The target was dihydrofolate reductase from Bacilli.

Target sequence: MLIALWAQDQKGLIGADGTLPWHLPNDLKFFKEQTINNTIIMGRKTFEGMGKRLLPQRTTIVLTSDPHYQANGALVMHDREEILAYVKQQEHPVFLTGGAGVFEAMIDDCDQLYRTVIAAEFNGDVYFPEIDWTQWKLDHVIDGIVDEKNRYPHQFEFYHRK

Starting minibinder sequence: EKEITEEDIEFFKFLKRAKKKMKSKGIDEKLIELTLEILIKFYENGLYVKEYKYFYKYITSLNKKELNDFLALFVFYYIDR

Computed backbone of the complex, before any changes:
């Protein structure tokens, strides 16, 4: 099961100047809850930006075209075919976690979408790739709780491919 | 010429306290550096001006392993988007 997992504002914005333009602890918690004890896929740039650090209690795949790349403690994969072969062997979810280039490369291969929509508009420069929404059915939505620490209305949307 | 505000002083005090707390709990220098960079970006973008007390209180409540795990997730979630 390959699942794309991301957060965006109302216009599809997912980033600003190498970071997120919002602070929303409920979405960080949601990300943790979905990915813990599962597999995550990230790009090489993201992995190196973390100092090649692994998130605990997850299997990490680094997607890179470099055939000689080494990532101690992570699986290195070089194309969509390798990733799809891995996904077929797993009994647990495999999450695409970004960045934008990884989403662009593999969004069409996903079985499900987990999208956080923040009911606000932010300034930024990175947007989620175009999605043909006619291929997707909304299963359900969970309303996020707004409080002192989570100041933006937000919803967690769950889709499956028709 | 940019003047230093009272808010700037309070934020800088928070960064110093947070850095010291993370060091005292044994968090490695690279993870501390990445964490502080994100907090600085939050401040520069006006995202986190009044929530510093919650962040500091939370990291203070964690043992070394819990803090390391939280900071790794925190950095990953906010980096390179």

Every structure and change in binding described here was computed, not measured.

## Candidate 1: N45H

The first swap, N45H in the binder's second helix, left predicted binding about the same. Neither asparagine nor histidine kept up a contact with the target, which probably explained the indifference. The starting design remained the template, the best design so far and the one on which the next swap was made.

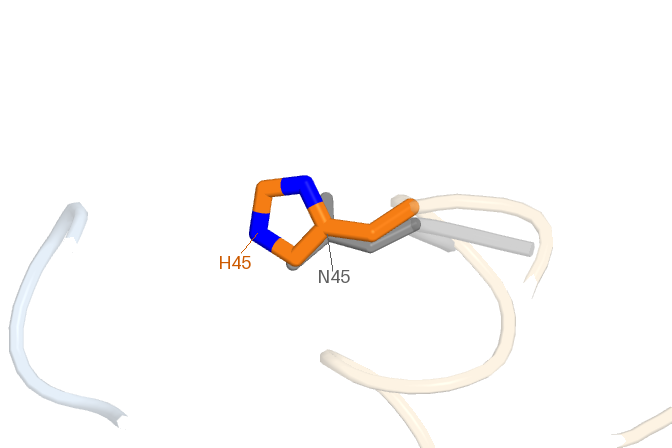
N45H, with no target residue near enough to draw; close-ups show the old side chain in gray, the new one in orange and any target residues in blue. These views use one predicted model apiece and draw its polar contacts as dashes; the text follows the consensus of the predictions, so the two can differ.

## Candidate 2: Y77F

With Y77F in helix 4, the binder was predicted to bind far worse. The tyrosine had rested among the target's L20, L28 and F31 while hydrogen bonding to its D27. Phenylalanine kept the hydrophobic neighbors but had no hydroxyl to offer the aspartate, suggesting that this polar link mattered. A backbone hydrogen bond between binder D80 and target G18 also disappeared.

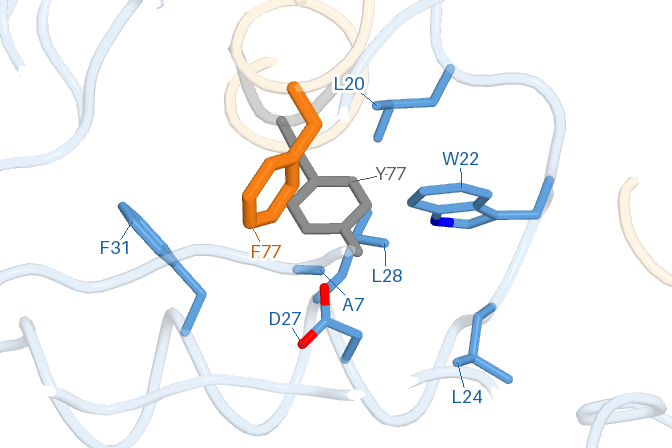
Y77F among target residues including L20, D27, L28 and F31.

## Candidate 3: Y77R

Y77R, at the same position, sharply reduced predicted binding. Arginine formed a salt bridge with target D27 and still lay against L28 and F31, but it lost L20. New contacts from binder E51, F74 and Y78 did not compensate. Reaching the aspartate was apparently not enough, perhaps because a flexible, charged chain suited these greasy surroundings less well than a ring with a polar tip.

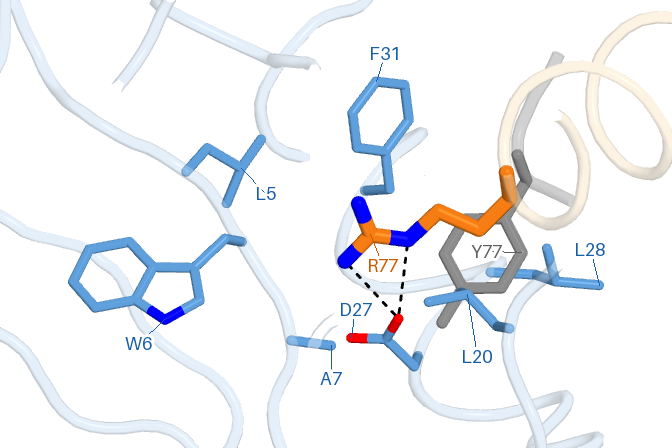
Y77R with nearby target residues, including L20, D27, L28 and F31.

## Candidate 4: R81F

At the binder's C-terminus, R81F was predicted to be very harmful. The arginine had only grazed the target's I14, G18, L20 and V126. With phenylalanine, the complex could not be modelled reliably, so there were no trustworthy new contacts to explain the loss.

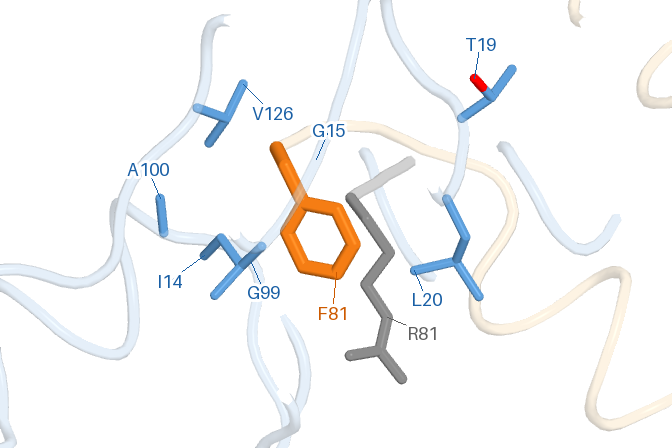
R81F near target residues including I14, G15, L20 and V126.

## Candidate 5: F76I

The candidate carrying F76I in helix 4 was predicted to bind much worse. Phenylalanine had filled a largely hydrophobic pocket lined by the target's F31, M42, T46, M50, L55 and T97. Isoleucine is also hydrophobic, but its shorter, branched shape may have fitted poorly. That remained a guess, since this binder's placement on the target was uncertain.

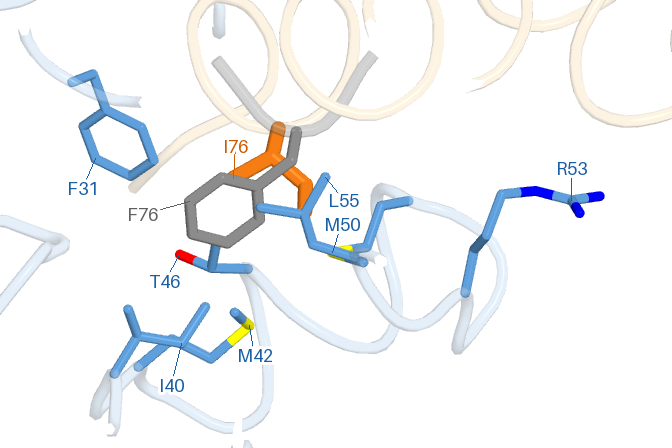
F76I with target residues including F31, M42, T46, M50 and L55.

## Candidate 6: D69Y

Predicted binding was greatly reduced by D69Y, earlier in helix 4. Aspartate had leaned on target P56. Tyrosine kept that contact, added one with target K32 and hydrogen bonded to target R58. These contacts did not explain the result: an interface could look richer and still fare worse.

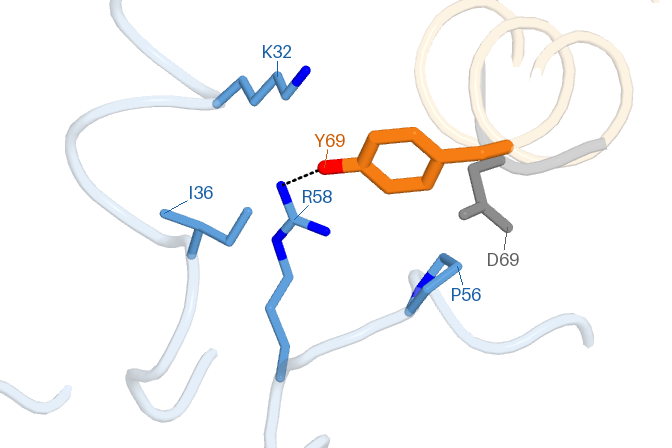
D69Y beside the target's K32, I36, P56 and R58.

## Candidate 7: I79Y

I79Y, at the end of helix 4, was predicted to be harmless. Isoleucine had touched the target's G49 and M50, whereas tyrosine touched only G49. The position seemed to have room for a larger side chain without rewarding it, and the swap was not kept.

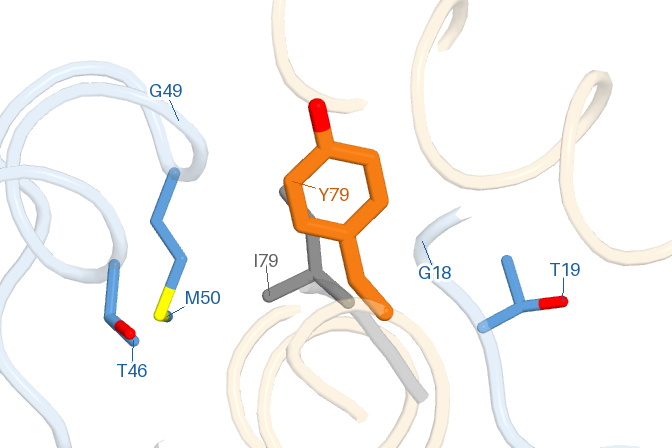
I79Y alongside the target's G18, T19, T46, G49 and M50.

## Candidate 8: Y54A

Trimming a helix 3 side chain with Y54A left predicted binding essentially unchanged. The tyrosine had hydrogen bonded to target E148 and lain against K149, and alanine held on to neither. Those contacts therefore appeared to contribute little.

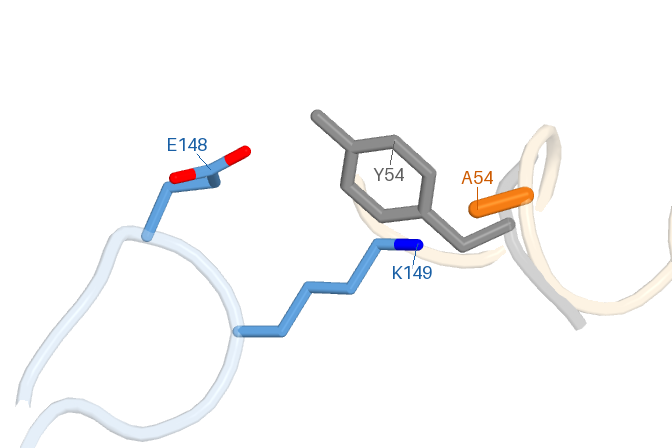
Y54A with the target's E148 and K149.

## Candidate 9: Y54E

The Y54E candidate was predicted to bind about as well as the template. Glutamate gave up the tyrosine's hydrogen bond and only brushed target K149, despite their opposite charges. Nearby, binder K50 gained a salt bridge with target E148. Together with the alanine result, this suggested a tolerant position. The starting design was still the template.

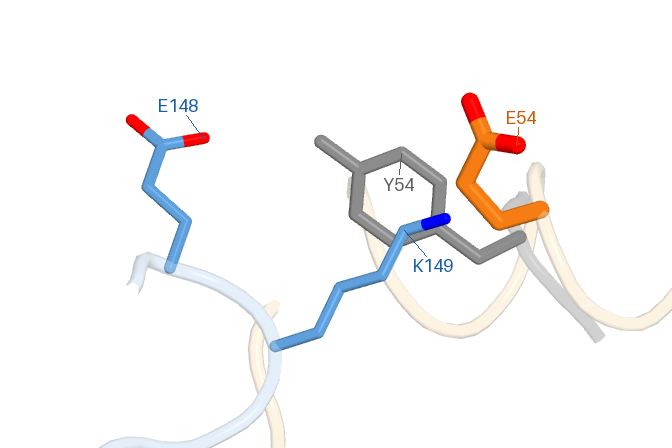
Y54E next to target residues E148 and K149.

## Candidate 10: F76G

F76G removed a helix 4 side chain altogether and was predicted to be harmful. Where the ring had reached deep among the target's hydrophobic residues, glycine made only glancing contact with M50. Binder A72 picked up a contact with target R53, but that did not make up the difference. As with isoleucine, a poorly filled pocket was a plausible cause, and glycine also tends to destabilize helices.

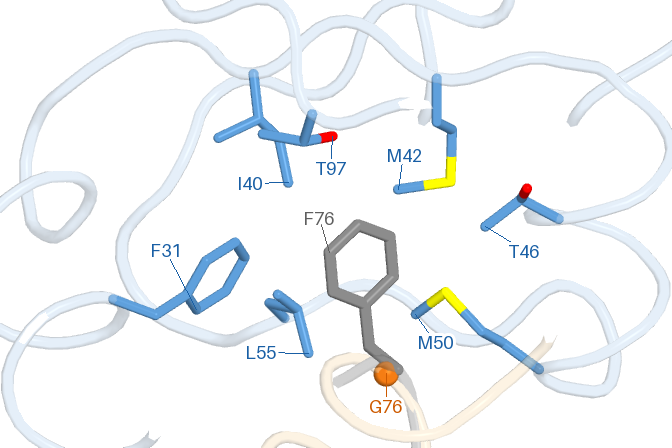
F76G amid target residues including F31, M42, M50, L55 and T97.

## Candidate 11: L31F

In helix 2 of the binder, L31F reduced predicted binding. Leucine and phenylalanine both sat against target R53, so the contacts offered no clear explanation. The larger, stiffer ring may simply have been harder to accommodate.

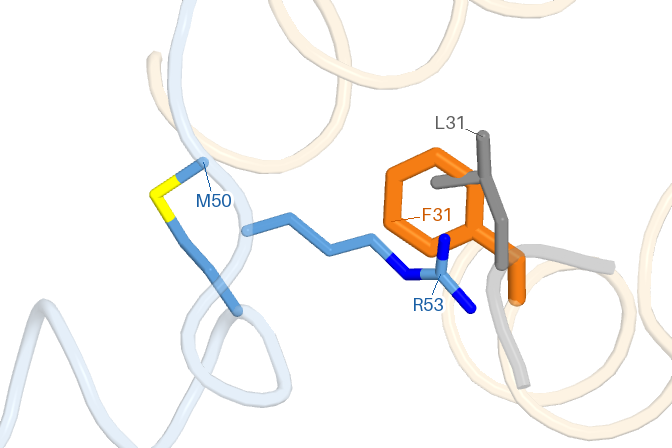
L31F beside the target's M50 and R53.

## Candidate 12: L73I

After the helix 4 swap L73I, the design was predicted to bind worse. Leucine had nestled against the target's L28, F31 and K32. Isoleucine kept K32 and reached target R58, but lost both hydrophobic partners. Since these side chains are the same size and differ in where they branch, shape seemed to matter here.

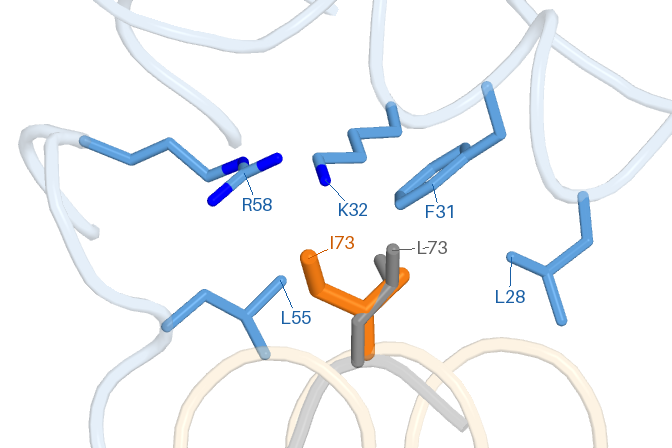
L73I with the target's L28, F31, K32, L55 and R58.

## Candidate 13: Y48F

Y48F, in the loop between helices 2 and 3, made no real difference to predicted binding. Either ring lay against target H23, and the tyrosine's hydroxyl had made no hydrogen bond to the target. That probably explained why it was dispensable here, unlike at binder position 77. The template kept its tyrosine.

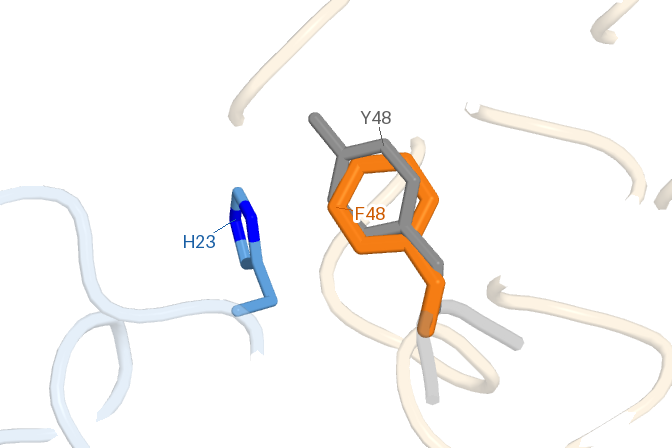
Y48F next to target H23.

## Candidate 14: D80N

D80N, in the binder's C-terminal tail, improved predicted binding. Aspartate had formed a salt bridge with target K45 and a backbone hydrogen bond with G18. Asparagine traded these for hydrogen bonds to the target's T46 and the backbone of T97 and G99, while resting against T46 and G98. Next door, binder R81 gained a hydrogen bond to the backbone of target I14 and contacts with G15 and T19.

A neutral amide can donate hydrogen bonds as well as accept them, which may have let the tail settle more snugly. This candidate became the template.

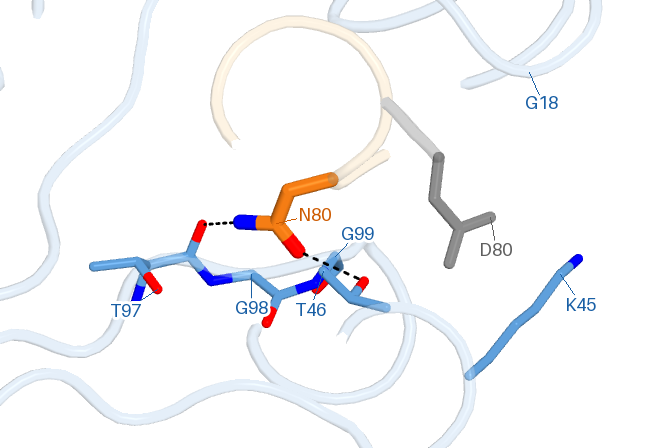
D80N among the target's G18, K45, T46, T97, G98 and G99.

## Candidate 15: F42Q

Added on top of D80N, the helix 2 swap F42Q was predicted to be helpful. Phenylalanine had simply leaned on target H23, whereas glutamine hydrogen bonded to the backbone of both L20 and H23. The backbone of binder G46 also gained a hydrogen bond to target R151. The target loop's available backbone groups appeared to suit an amide better than a nonpolar ring. The template now carried both F42Q and D80N.

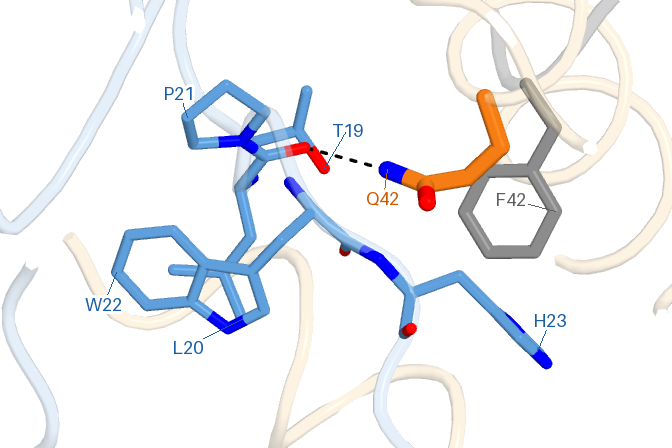
F42Q alongside the target's T19, L20, P21, W22 and H23.

## Candidate 16: L73Q

Compared with the updated template, L73Q in helix 4 was predicted to bind worse. Glutamine stayed against target K32 and hydrogen bonded to R58 but, like isoleucine, let go of L28 and F31. Binder F70 also lost target L28, and contacts shifted around binder L47, Y48 and Y54. Both swaps at this position pointed to the value of leucine's hydrophobic fit.

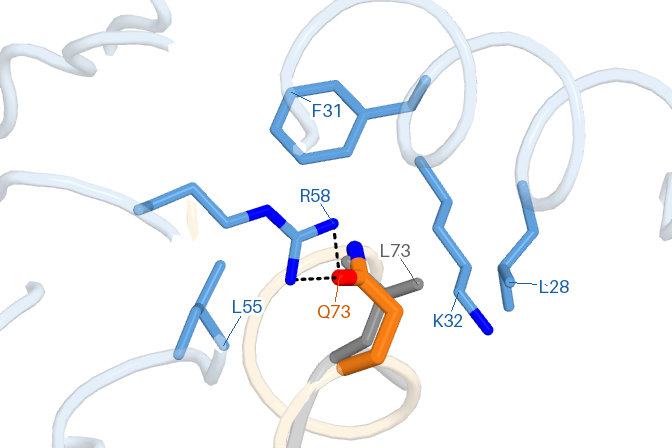
L73Q near target residues L28, F31, K32, L55 and R58.

## Candidate 17: L47I

Predicted binding was reduced by L47I, in the loop after helix 2. In the template, leucine touched target H23, while isoleucine reached P21 and W22 as well. However, the hydrogen bonds from binder Q42 to the target's L20 backbone and from binder G46 to target R151 were lost. Branching closer to the main chain may have nudged the loop, costing more than the added contacts returned.

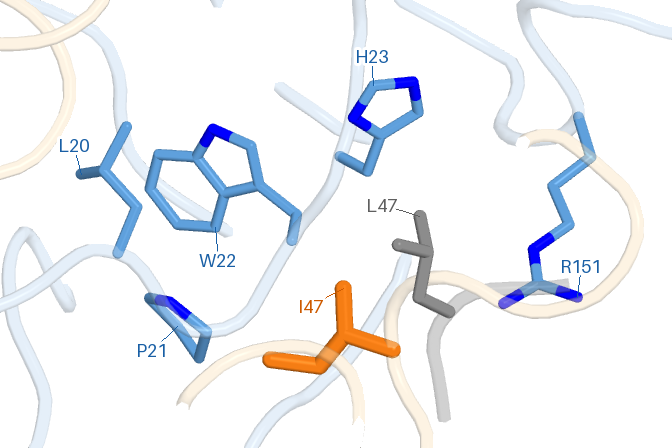
L47I with the target's L20, P21, W22, H23 and R151.

## Candidate 18: Y77I

Back in helix 4, Y77I was predicted to be harmful. Isoleucine retained the target's L28 and F31 but lost both L20 and the hydrogen bond to D27. Binder F74 and Y78 gained interactions, while G46 and E51 lost some. No replacement for this tyrosine had engaged target L20 and D27 together, a likely reason that each fell short. The template stayed as it was.

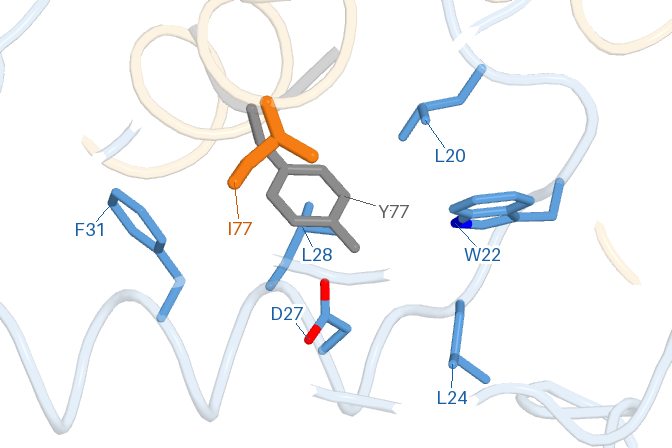
Y77I among target residues including L20, D27, L28 and F31.

## The final design

The best design overall was candidate 15, which combined F42Q and D80N. It was predicted to bind far better than the starting design, and its interface was modelled with confidence.

Final sequence: EKEITEEDIEFFKFLKRAKKKMKSKGIDEKLIELTLEILIKQYENGLYVKEYKYFYKYITSLNKKELNDFLALFVFYYINR

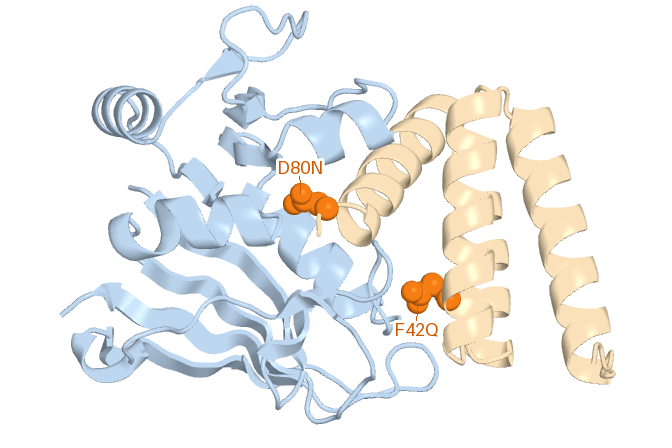
The whole final complex, with the target in pale blue, the binder in pale orange and the side chains changed by F42Q and D80N as orange spheres.

## What this target wanted

The predictions favored an interface anchored by the binder's fourth helix. Position 76 did best with phenylalanine, filling the pocket around the target's F31, M42, M50 and L55. Position 77 called for tyrosine, with its ring against target L20, L28 and F31 and its hydroxyl bonded to D27. Position 73 preferred leucine, which reached target L28 and F31 where isoleucine and glutamine did not.

Around that core, the predictions favored neutral amides able to hydrogen bond to the backbone of target loops: glutamine at binder position 42 for L20 and H23, and asparagine at 80 for T97 and G99. Binder positions 45, 48, 54 and 79 tolerated the swaps tried, at least in the starting design.

The changes to avoid, by these predictions, were shrinking the binder's F76, removing the hydroxyl or ring of its Y77, and assuming that its leucines at 31, 47 and 73 would accept other hydrophobic shapes. Aromatic replacements for binder D69 and R81 were also strongly disfavored.